The target was a PaaI family thioesterase from Methanomicrobia.

Target sequence: MISRIDKAITYLSTSYISAVFQVLFMPVRPDMLNGVGWLQGGLYSALCDEAMALALFTVLEEEEDIATISESTSFLQGIEKGCISAQAKVVKKGRRVAFVEGGVTSRDDGTPLSLTQASFAIIPRRSSRGR

Starting binder sequence: MINFNLSGLSIEELAEVLEREMDDALEEALNSDGSDEEGLAELMQMMADIFEDITEGLDFEEQEELMEVYLAKARRIIRRFKRLRRQ

Structure prediction before any mutation:
């Protein structure tokens, strides 16, 4: 069964650079919830950012790094327990800018909880020795 | 699936288990017959499963400590997969 996020990705993916990557699975814990009992919105964004960065890392050259230009997140549904998946795919990687889509889903049934569209600058990678 | 007793291990010891299991996942993915993209997707899935299994009994603070290790290691593993598949 194709999940709603997978269906959206399939609809948009006729020329995508990467597969959808499942980057992180995380049980929802009580200290992750907001005051009304739903997973905190900031956690959706933080986990999705990591997933998008890792997906983009699959197509970066060794001398390339990234910096976020913009993000837009739609919060679709709350969750109070269970396990979540953070996932992402690269839509387009140009020389100076890359476009990535990400999201958080319920791992139990694939329900989309958030969807994010983002752009990243492609910048030179700095060495660990500093500058 | 990880199938040995993790109780009683320090966060440092759990980090060592996590990194070792992720290295094993890399070896398995390198032997897959699919495209590089299919192999990377399988590898990321395996690593995500490993992280969930190792952190299952931890509280959120402990899980966050291991998440930093996981993300740094995952970047290194992805880079290594790409290098080794080019050979």
């Amino acid at each position: 069964m194709i999940s709603r996020i997978d269906k959206a990705i399939t609809y948009l993916s006729t020329s995508y650079i990467s597969a959808v990557f499942q980057v992180l699975f995380m049980p929802v814990r009580p200290d992750m919830l907001n005051g009304v009992g739903w997973l905190q919105g900031g956690l959706y964004s933080a986990l999705c950012d990591e997933a998008m960065a890792l997906a983009l890392f699959t197509v970066l050259e060794e001398e390339e790094d990234i910096a976020t230009i913009s993000e837009s997140t739609s919060f679709l549904q709350g969750i109070e327990k269970g396990c979540i998946s953070a996932q992402a795919k690269v839509v387009k990687k140009g020389r100076r800018v890359a476009f990535v889509e990400g999201g958080v889903t319920s791992r139990d049934d694939g329900t989309p909880l958030s969807l994010t569209q983002a752009s990243f600058a492609i910048i030179p990678r700095r060495s660990s020795r500093g500058r | 699936m990880i199938n040995f007793n993790l109780s009683g291990l320090s966060i440092e010891e759990l980090a060592e288990v996590l990194e070792r299991e992720m290295d094993d996942a890399l070896e398995e993915a390198l032997n897959s017959d699919g495209s590089d993209e299919e192999g990377l997707a399988e590898l990321m899935q395996m690593m995500a499963d490993i992280f969930e299994d190792i952190t299952e009994g931890l509280d959120f603070e402990e899980q966050e400590e291991l998440m930093e290790v996981y993300l740094a290691k995952a970047r290194r593993i992805i880079r290594r997969f790409k290098r080794l598949r080019r050979q």

Every structure and binding outcome described here came from prediction, and nothing was measured experimentally.

The first variant changed methionine 44 to phenylalanine, in the binder's second helix, and was predicted to strengthen binding. The methionine had lain against target Phe21 and Leu54. The ring kept both and also reached Val23 and Thr58, probably filling this largely nonpolar space between a target strand and helix more completely. This variant became the reference.

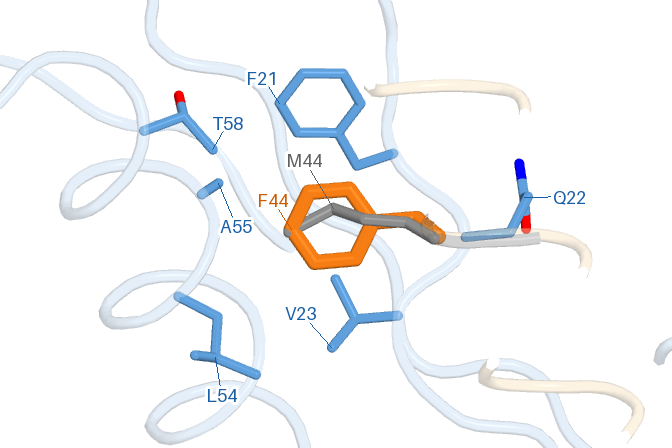
Methionine 44 to phenylalanine near target Phe21, Val23, Leu54 and Thr58, with the old side chain gray, the new one orange and target residues blue. Here and below, any dashes link polar atoms that lie close in one sampled model; the text counts only contacts that most of the models share.

Changing alanine 41 to phenylalanine together with glycine 57 to asparagine made little difference to the calculation. The new ring, on the second helix, added target Val20 to the existing Phe21 contact, while loop position 57 still only grazed target Arg29. Hydrogen bonds to Arg29 disappeared elsewhere, perhaps offsetting the extra packing. Neither swap was kept.

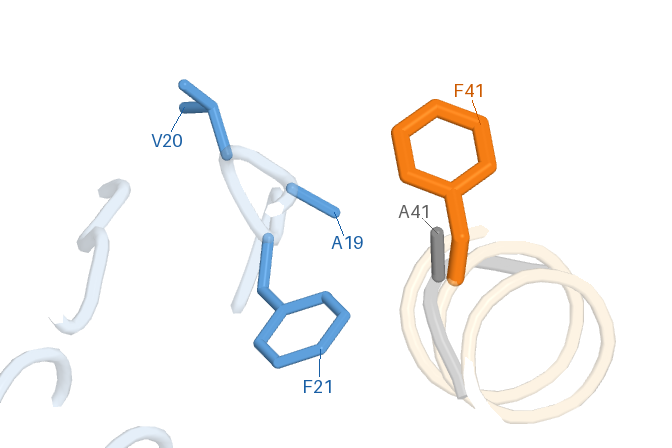
Alanine 41 to phenylalanine beside target Ala19, Val20 and Phe21.

Glutamate 52 to alanine, paired with phenylalanine 60 to tyrosine, left predicted binding about where it was. Alanine still touched target Phe25 but gave up Pro27 and the salt bridge to Arg107, suggesting that this bridge was dispensable. In the third helix, the tyrosine preserved the backbone hydrogen bond to target Asp31 and the contacts with Met32 and Leu43. The reference stood.

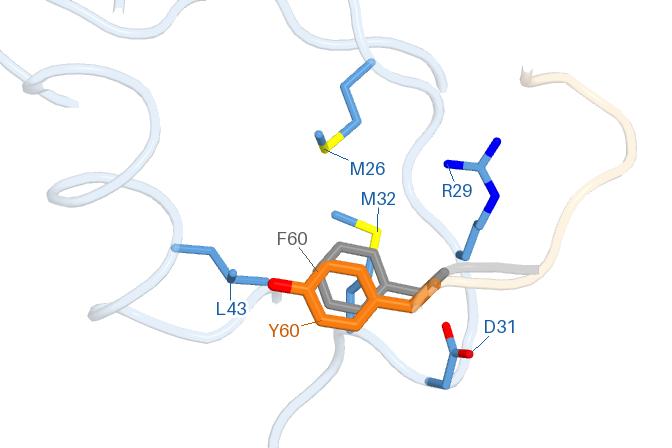
Phenylalanine 60 to tyrosine among target Arg29, Asp31, Met32 and Leu43.

With glutamate 52 to tyrosine and methionine 67 to arginine, the design was a better predicted binder. The tyrosine traded the salt bridge for packing across target Phe25, Pro27, Cys83 and Arg107, a surface plausibly suited to a broad ring. Arg67, in the third helix, lost the methionine's contact with target Leu24, kept Met26 and Leu47, and hydrogen-bonded to the Phe25 backbone. Neither swap could be credited alone, and both entered the reference.

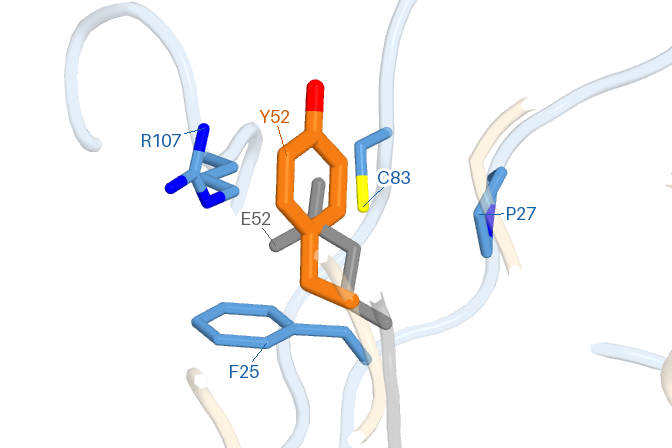
Glutamate 52 to tyrosine with target Phe25, Pro27, Cys83 and Arg107.

Serine 32 to alanine had no appreciable effect on predicted binding. Neither side chain at this binder loop position made lasting contact with the target, so the hydroxyl apparently had no job at the interface. The serine stayed.

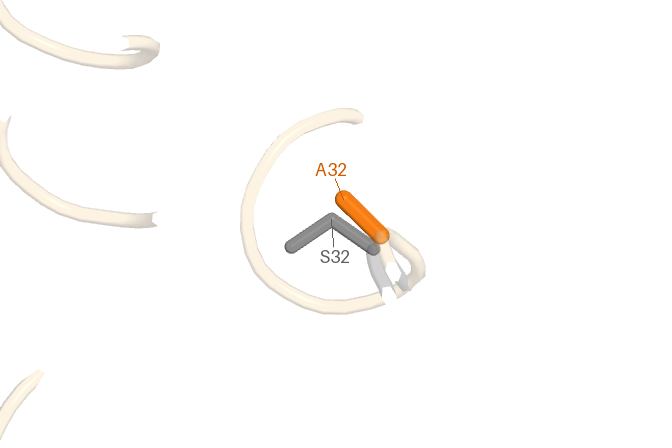
Serine 32 to alanine, with no target residue near enough to draw.

The combination of leucine 58 to glutamate and alanine 74 to isoleucine was predicted to destabilize the complex severely. Loop residue 58 lost its faint contact with target Arg29. Ile74, in the third helix, still met target Leu54, but the binder shifted and its Leu40 left target Phe21 and Thr58. The branched side chain may have crowded a close fit, or the loop may have needed its leucine. Both swaps were dropped.

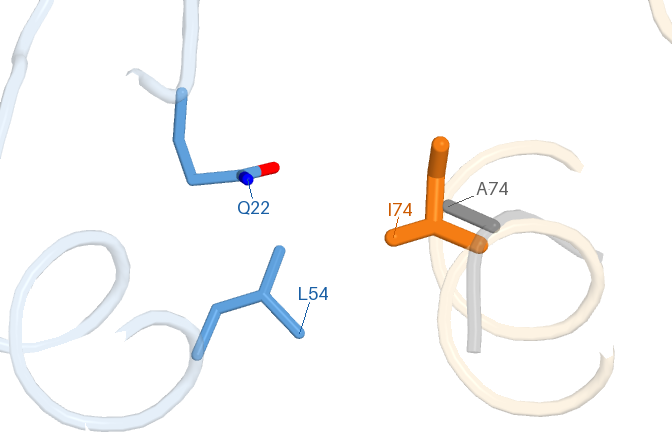
Alanine 74 to isoleucine near target Gln22 and Leu54, with the old binder overlaid on the new pose.

The calculation disfavored arginine 67 to phenylalanine combined with arginine 75 to lysine. The ring lay against target Leu24, Leu47 and Glu50, but could not replace the arginine's hydrogen bond to the Phe25 backbone. Farther along the third helix, Lys75 kept target Phe57 and added Leu54. These contacts did not reveal which swap was responsible, and the reference was retained.

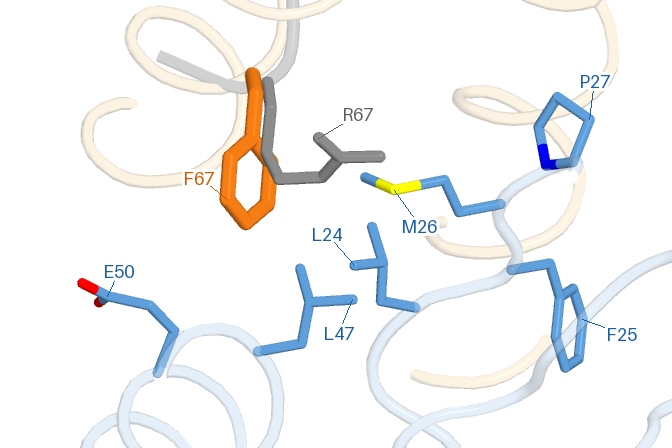
Arginine 67 to phenylalanine among target Leu24, Phe25, Leu47 and Glu50.

Phenylalanine 44 to leucine with leucine 71 to glutamine gave a far poorer predicted binder. Leu44 reached target Phe21 and Val23 but no longer spanned across to Leu54 and Thr58. Gln71, in the third helix, stayed against target Glu50 and Leu54 while losing Leu24. Both swaps reduced nonpolar packing near the middle of the interface, a likely reason for the decline, and neither was kept.

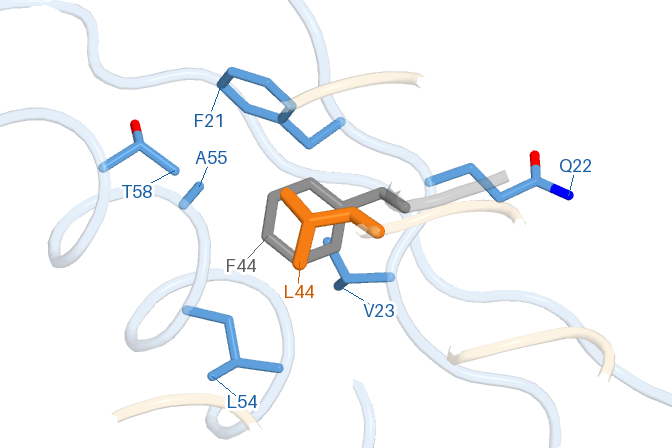
Phenylalanine 44 to leucine near target Phe21, Val23, Leu54 and Thr58.

Two swaps in the third helix, glutamine 63 to methionine and tyrosine 70 to alanine, were predicted to weaken binding sharply. Methionine touched target Met26 and Pro27 but lacked the glutamine's hydrogen bond to the Pro27 backbone. Alanine lost both the tyrosine's hydrogen bond to the target Val23 backbone and its contact with Leu24. The pair thus removed polar attachments along the target strand, which may explain the cost. It was discarded.

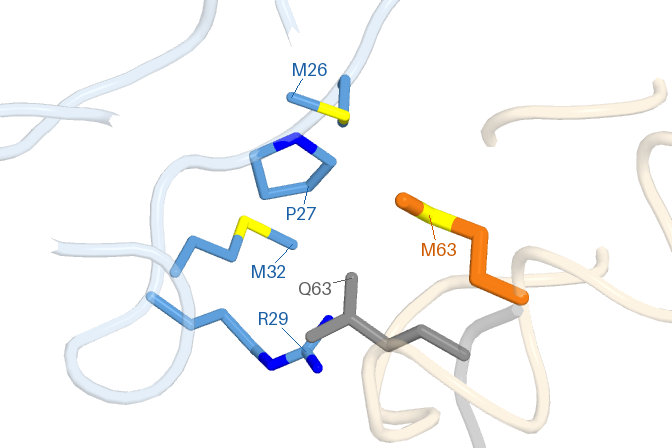
Glutamine 63 to methionine beside target Met26, Pro27, Arg29 and Met32.

Arginine 67 to glutamate, made alone, was roughly neutral in the calculation despite reversing the charge. Glutamate touched target Leu24 in place of Met26 and Leu47, and the hydrogen bond to the Phe25 backbone vanished. Meanwhile binder Gln45 and Asp49 regained contact with target Phe25. Neither the positive charge nor that hydrogen bond appeared essential, though the arginine remained in the reference.

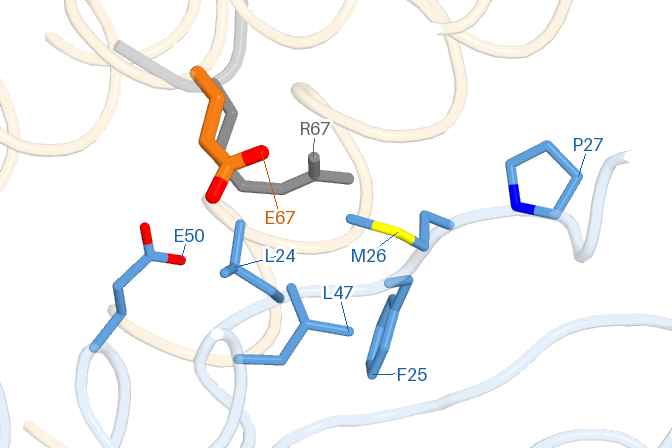
Arginine 67 to glutamate among target Leu24, Phe25, Met26 and Leu47.

Predicted binding weakened when tyrosine 70 to histidine was combined with arginine 83 to tyrosine. The shorter histidine only brushed target Leu24 and missed the Val23 backbone, and the binder settled into a different pose. Position 83, late in the third helix, lost only a marginal contact with target Glu62. That made Tyr70 the likelier loss, although the swaps were not separated. Neither went forward.

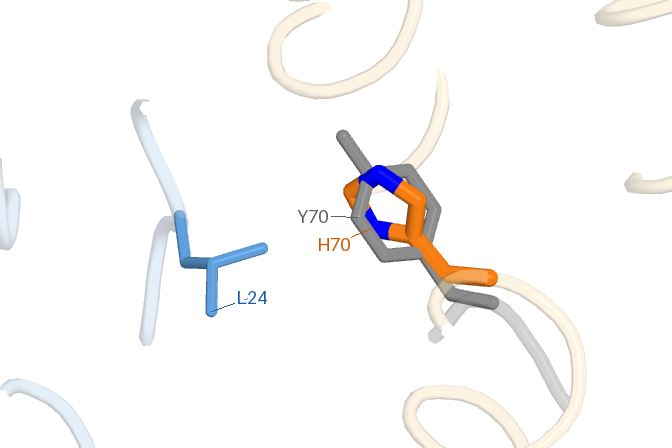
Tyrosine 70 to histidine beside target Leu24, with the old binder overlaid on the new pose.

Phenylalanine 44 to isoleucine plus lysine 82 to arginine was strongly disfavored by the calculation. Isoleucine met target Gln22 and Leu54 but gave up Phe21, Val23 and Thr58. Near the end of the third helix, Arg82 kept the lysine's hydrogen bonds to the target Thr58 and Leu60 backbone, adding one to Phe57 and a salt bridge to Glu61. The binder shifted, however, and its Leu40 and Ala41 left target Phe21. The new polar contacts apparently could not repay the lost packing, and the reference held.

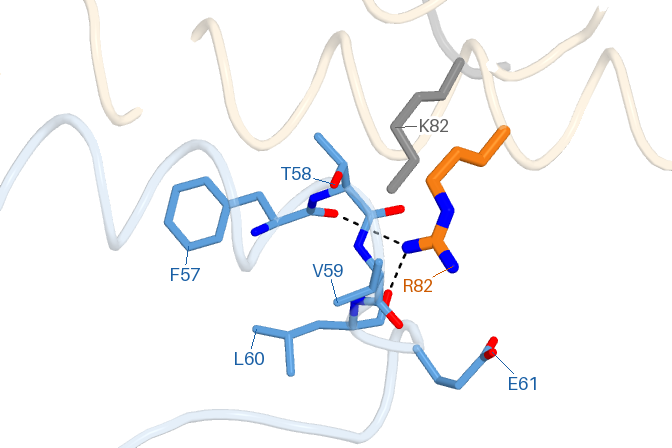
Lysine 82 to arginine with target Phe57, Thr58, Leu60 and Glu61.

On its own, arginine 75 to lysine produced a poorer predicted binder. Both side chains rested against target Phe57, so the local contacts offered little explanation, although binder Leu40 and Ala41 again lost target Phe21. The swap was not adopted, and it could have accounted for the earlier decline when it accompanied Phe67.

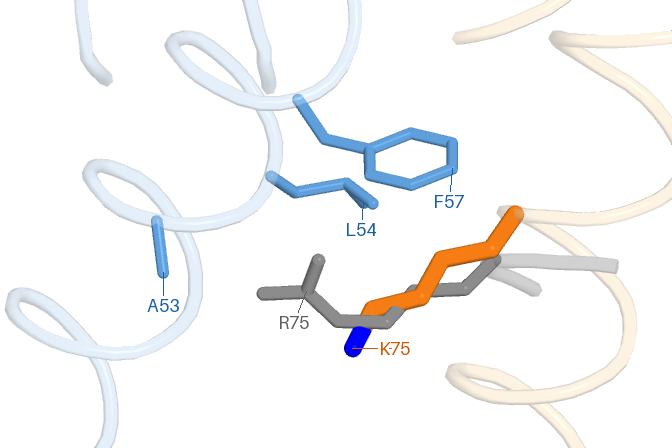
Arginine 75 to lysine near target Ala53, Leu54 and Phe57.

Arginine 75 to lysine together with arginine 79 to phenylalanine was predicted to stabilize the complex. Lys75 remained against target Phe57. One helical turn along, where Arg79 had scarcely reached Phe57, the new ring lay against it and against target Glu61 and Glu62. Since the lysine alone had been unfavorable, the gain pointed to Phe79, at least alongside Lys75, probably through added aromatic packing. Both swaps were carried into the reference.

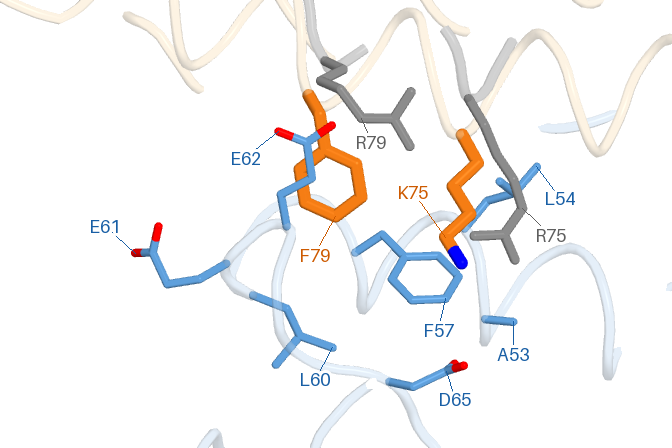
Arginine 75 to lysine and arginine 79 to phenylalanine near target Leu54, Phe57, Glu61 and Glu62.

The calculation hardly distinguished aspartate 33 to lysine plus aspartate 49 to glutamate from the reference. Loop position 33 had no persistent target contact with either charge. In the second helix, Glu49 kept the contact with target Phe25 but lost the salt bridge to Arg107, suggesting again that pairing with this arginine mattered little. Both aspartates stayed.

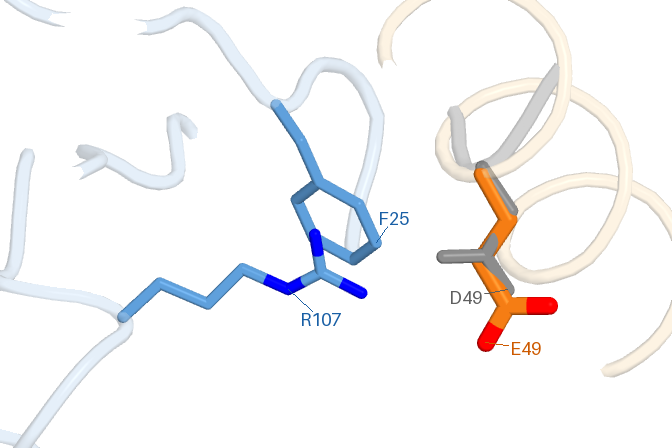
Aspartate 49 to glutamate beside target Phe25 and Arg107.

Phenylalanine 44 to glutamine with lysine 75 to tyrosine was predicted to weaken binding greatly. Glutamine hydrogen-bonded to the target Val23 backbone and touched Gln22, but abandoned Phe21, Leu54 and Thr58. Tyr75 added target Leu54 to the Phe57 contact. A polar amide probably suited the nonpolar space around position 44 poorly, although the tyrosine could have contributed. The pair was set aside.

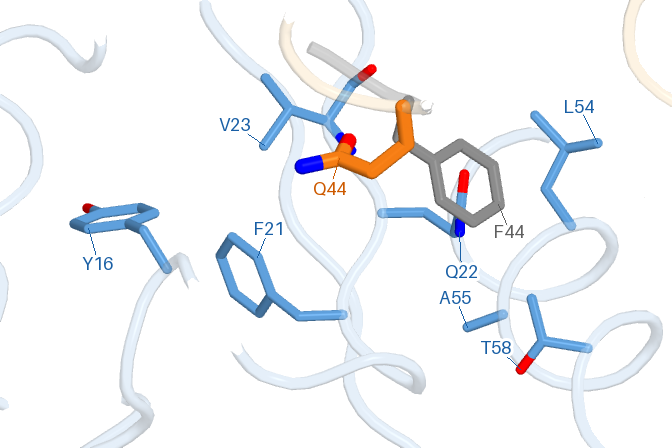
Phenylalanine 44 to glutamine near target Phe21, Gln22, Val23, Leu54 and Thr58.

Aspartate 49 to glutamate with aspartate 59 to serine left the predicted stability essentially unchanged. Glu49 again touched target Phe25 without bridging to Arg107. Serine removed a binder loop charge that had sat near the similarly charged target Asp31, and made no lasting contact itself. The two effects may have been small or may have cancelled, and neither swap was kept.

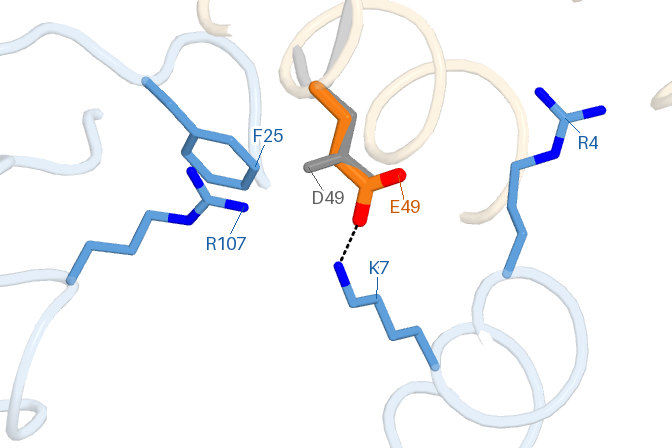
Aspartate 49 to glutamate near target Phe25 and Arg107, with the old binder overlaid on the new pose.

The best design therefore carried Phe44, Tyr52, Arg67, Lys75 and Phe79. It was a far better predicted binder than the starting design, and its interface was modelled with confidence.

Final binder sequence: MINFNLSGLSIEELAEVLEREMDDALEEALNSDGSDEEGLAELFQMMADIFYDITEGLDFEEQEELREVYLAKAKRIIFRFKRLRRQ

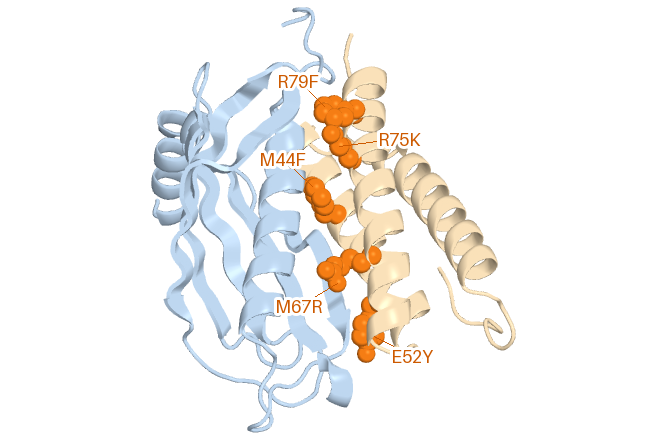
The final complex, with the target pale blue, the binder pale orange and side chains that differ from the start as orange spheres.

Taken together, the predictions favored a binder whose second and third helices covered the target's Phe21 to Pro27 strand and the helix bearing Leu54, Phe57 and Thr58. The clearest preferences were for phenylalanine at binder position 44, spanning strand and helix, and at 79, against target Phe57. Tyrosine at 52, over target Phe25, Pro27 and Cys83, was favored in combination with Arg67. That arginine ended up paired with target Glu50, although glutamate had done about as well at 67 in an earlier reference.

On the less direct evidence of paired swaps, the predictions also favored keeping tyrosine at binder position 70 to reach the target Val23 backbone, a nonpolar leucine at 71 and a small alanine at 74. Binder Lys82 supplied hydrogen bonds to the backbone at the end of the target helix throughout the accepted designs, and an arginine there brought no evident benefit.

The calculations argued against aliphatic or polar replacements for Phe44 and shorter side chains at 70, though all were tried with a second swap, and against lysine at 75 without Phe79. They offered little reward for changing loop positions 32, 33 or 59, or for preserving salt bridges to target Arg107. Above all, they favored keeping binder Leu40 and Ala41 seated against target Phe21, since many disfavored variants lost one or both of those contacts even while gaining polar ones elsewhere.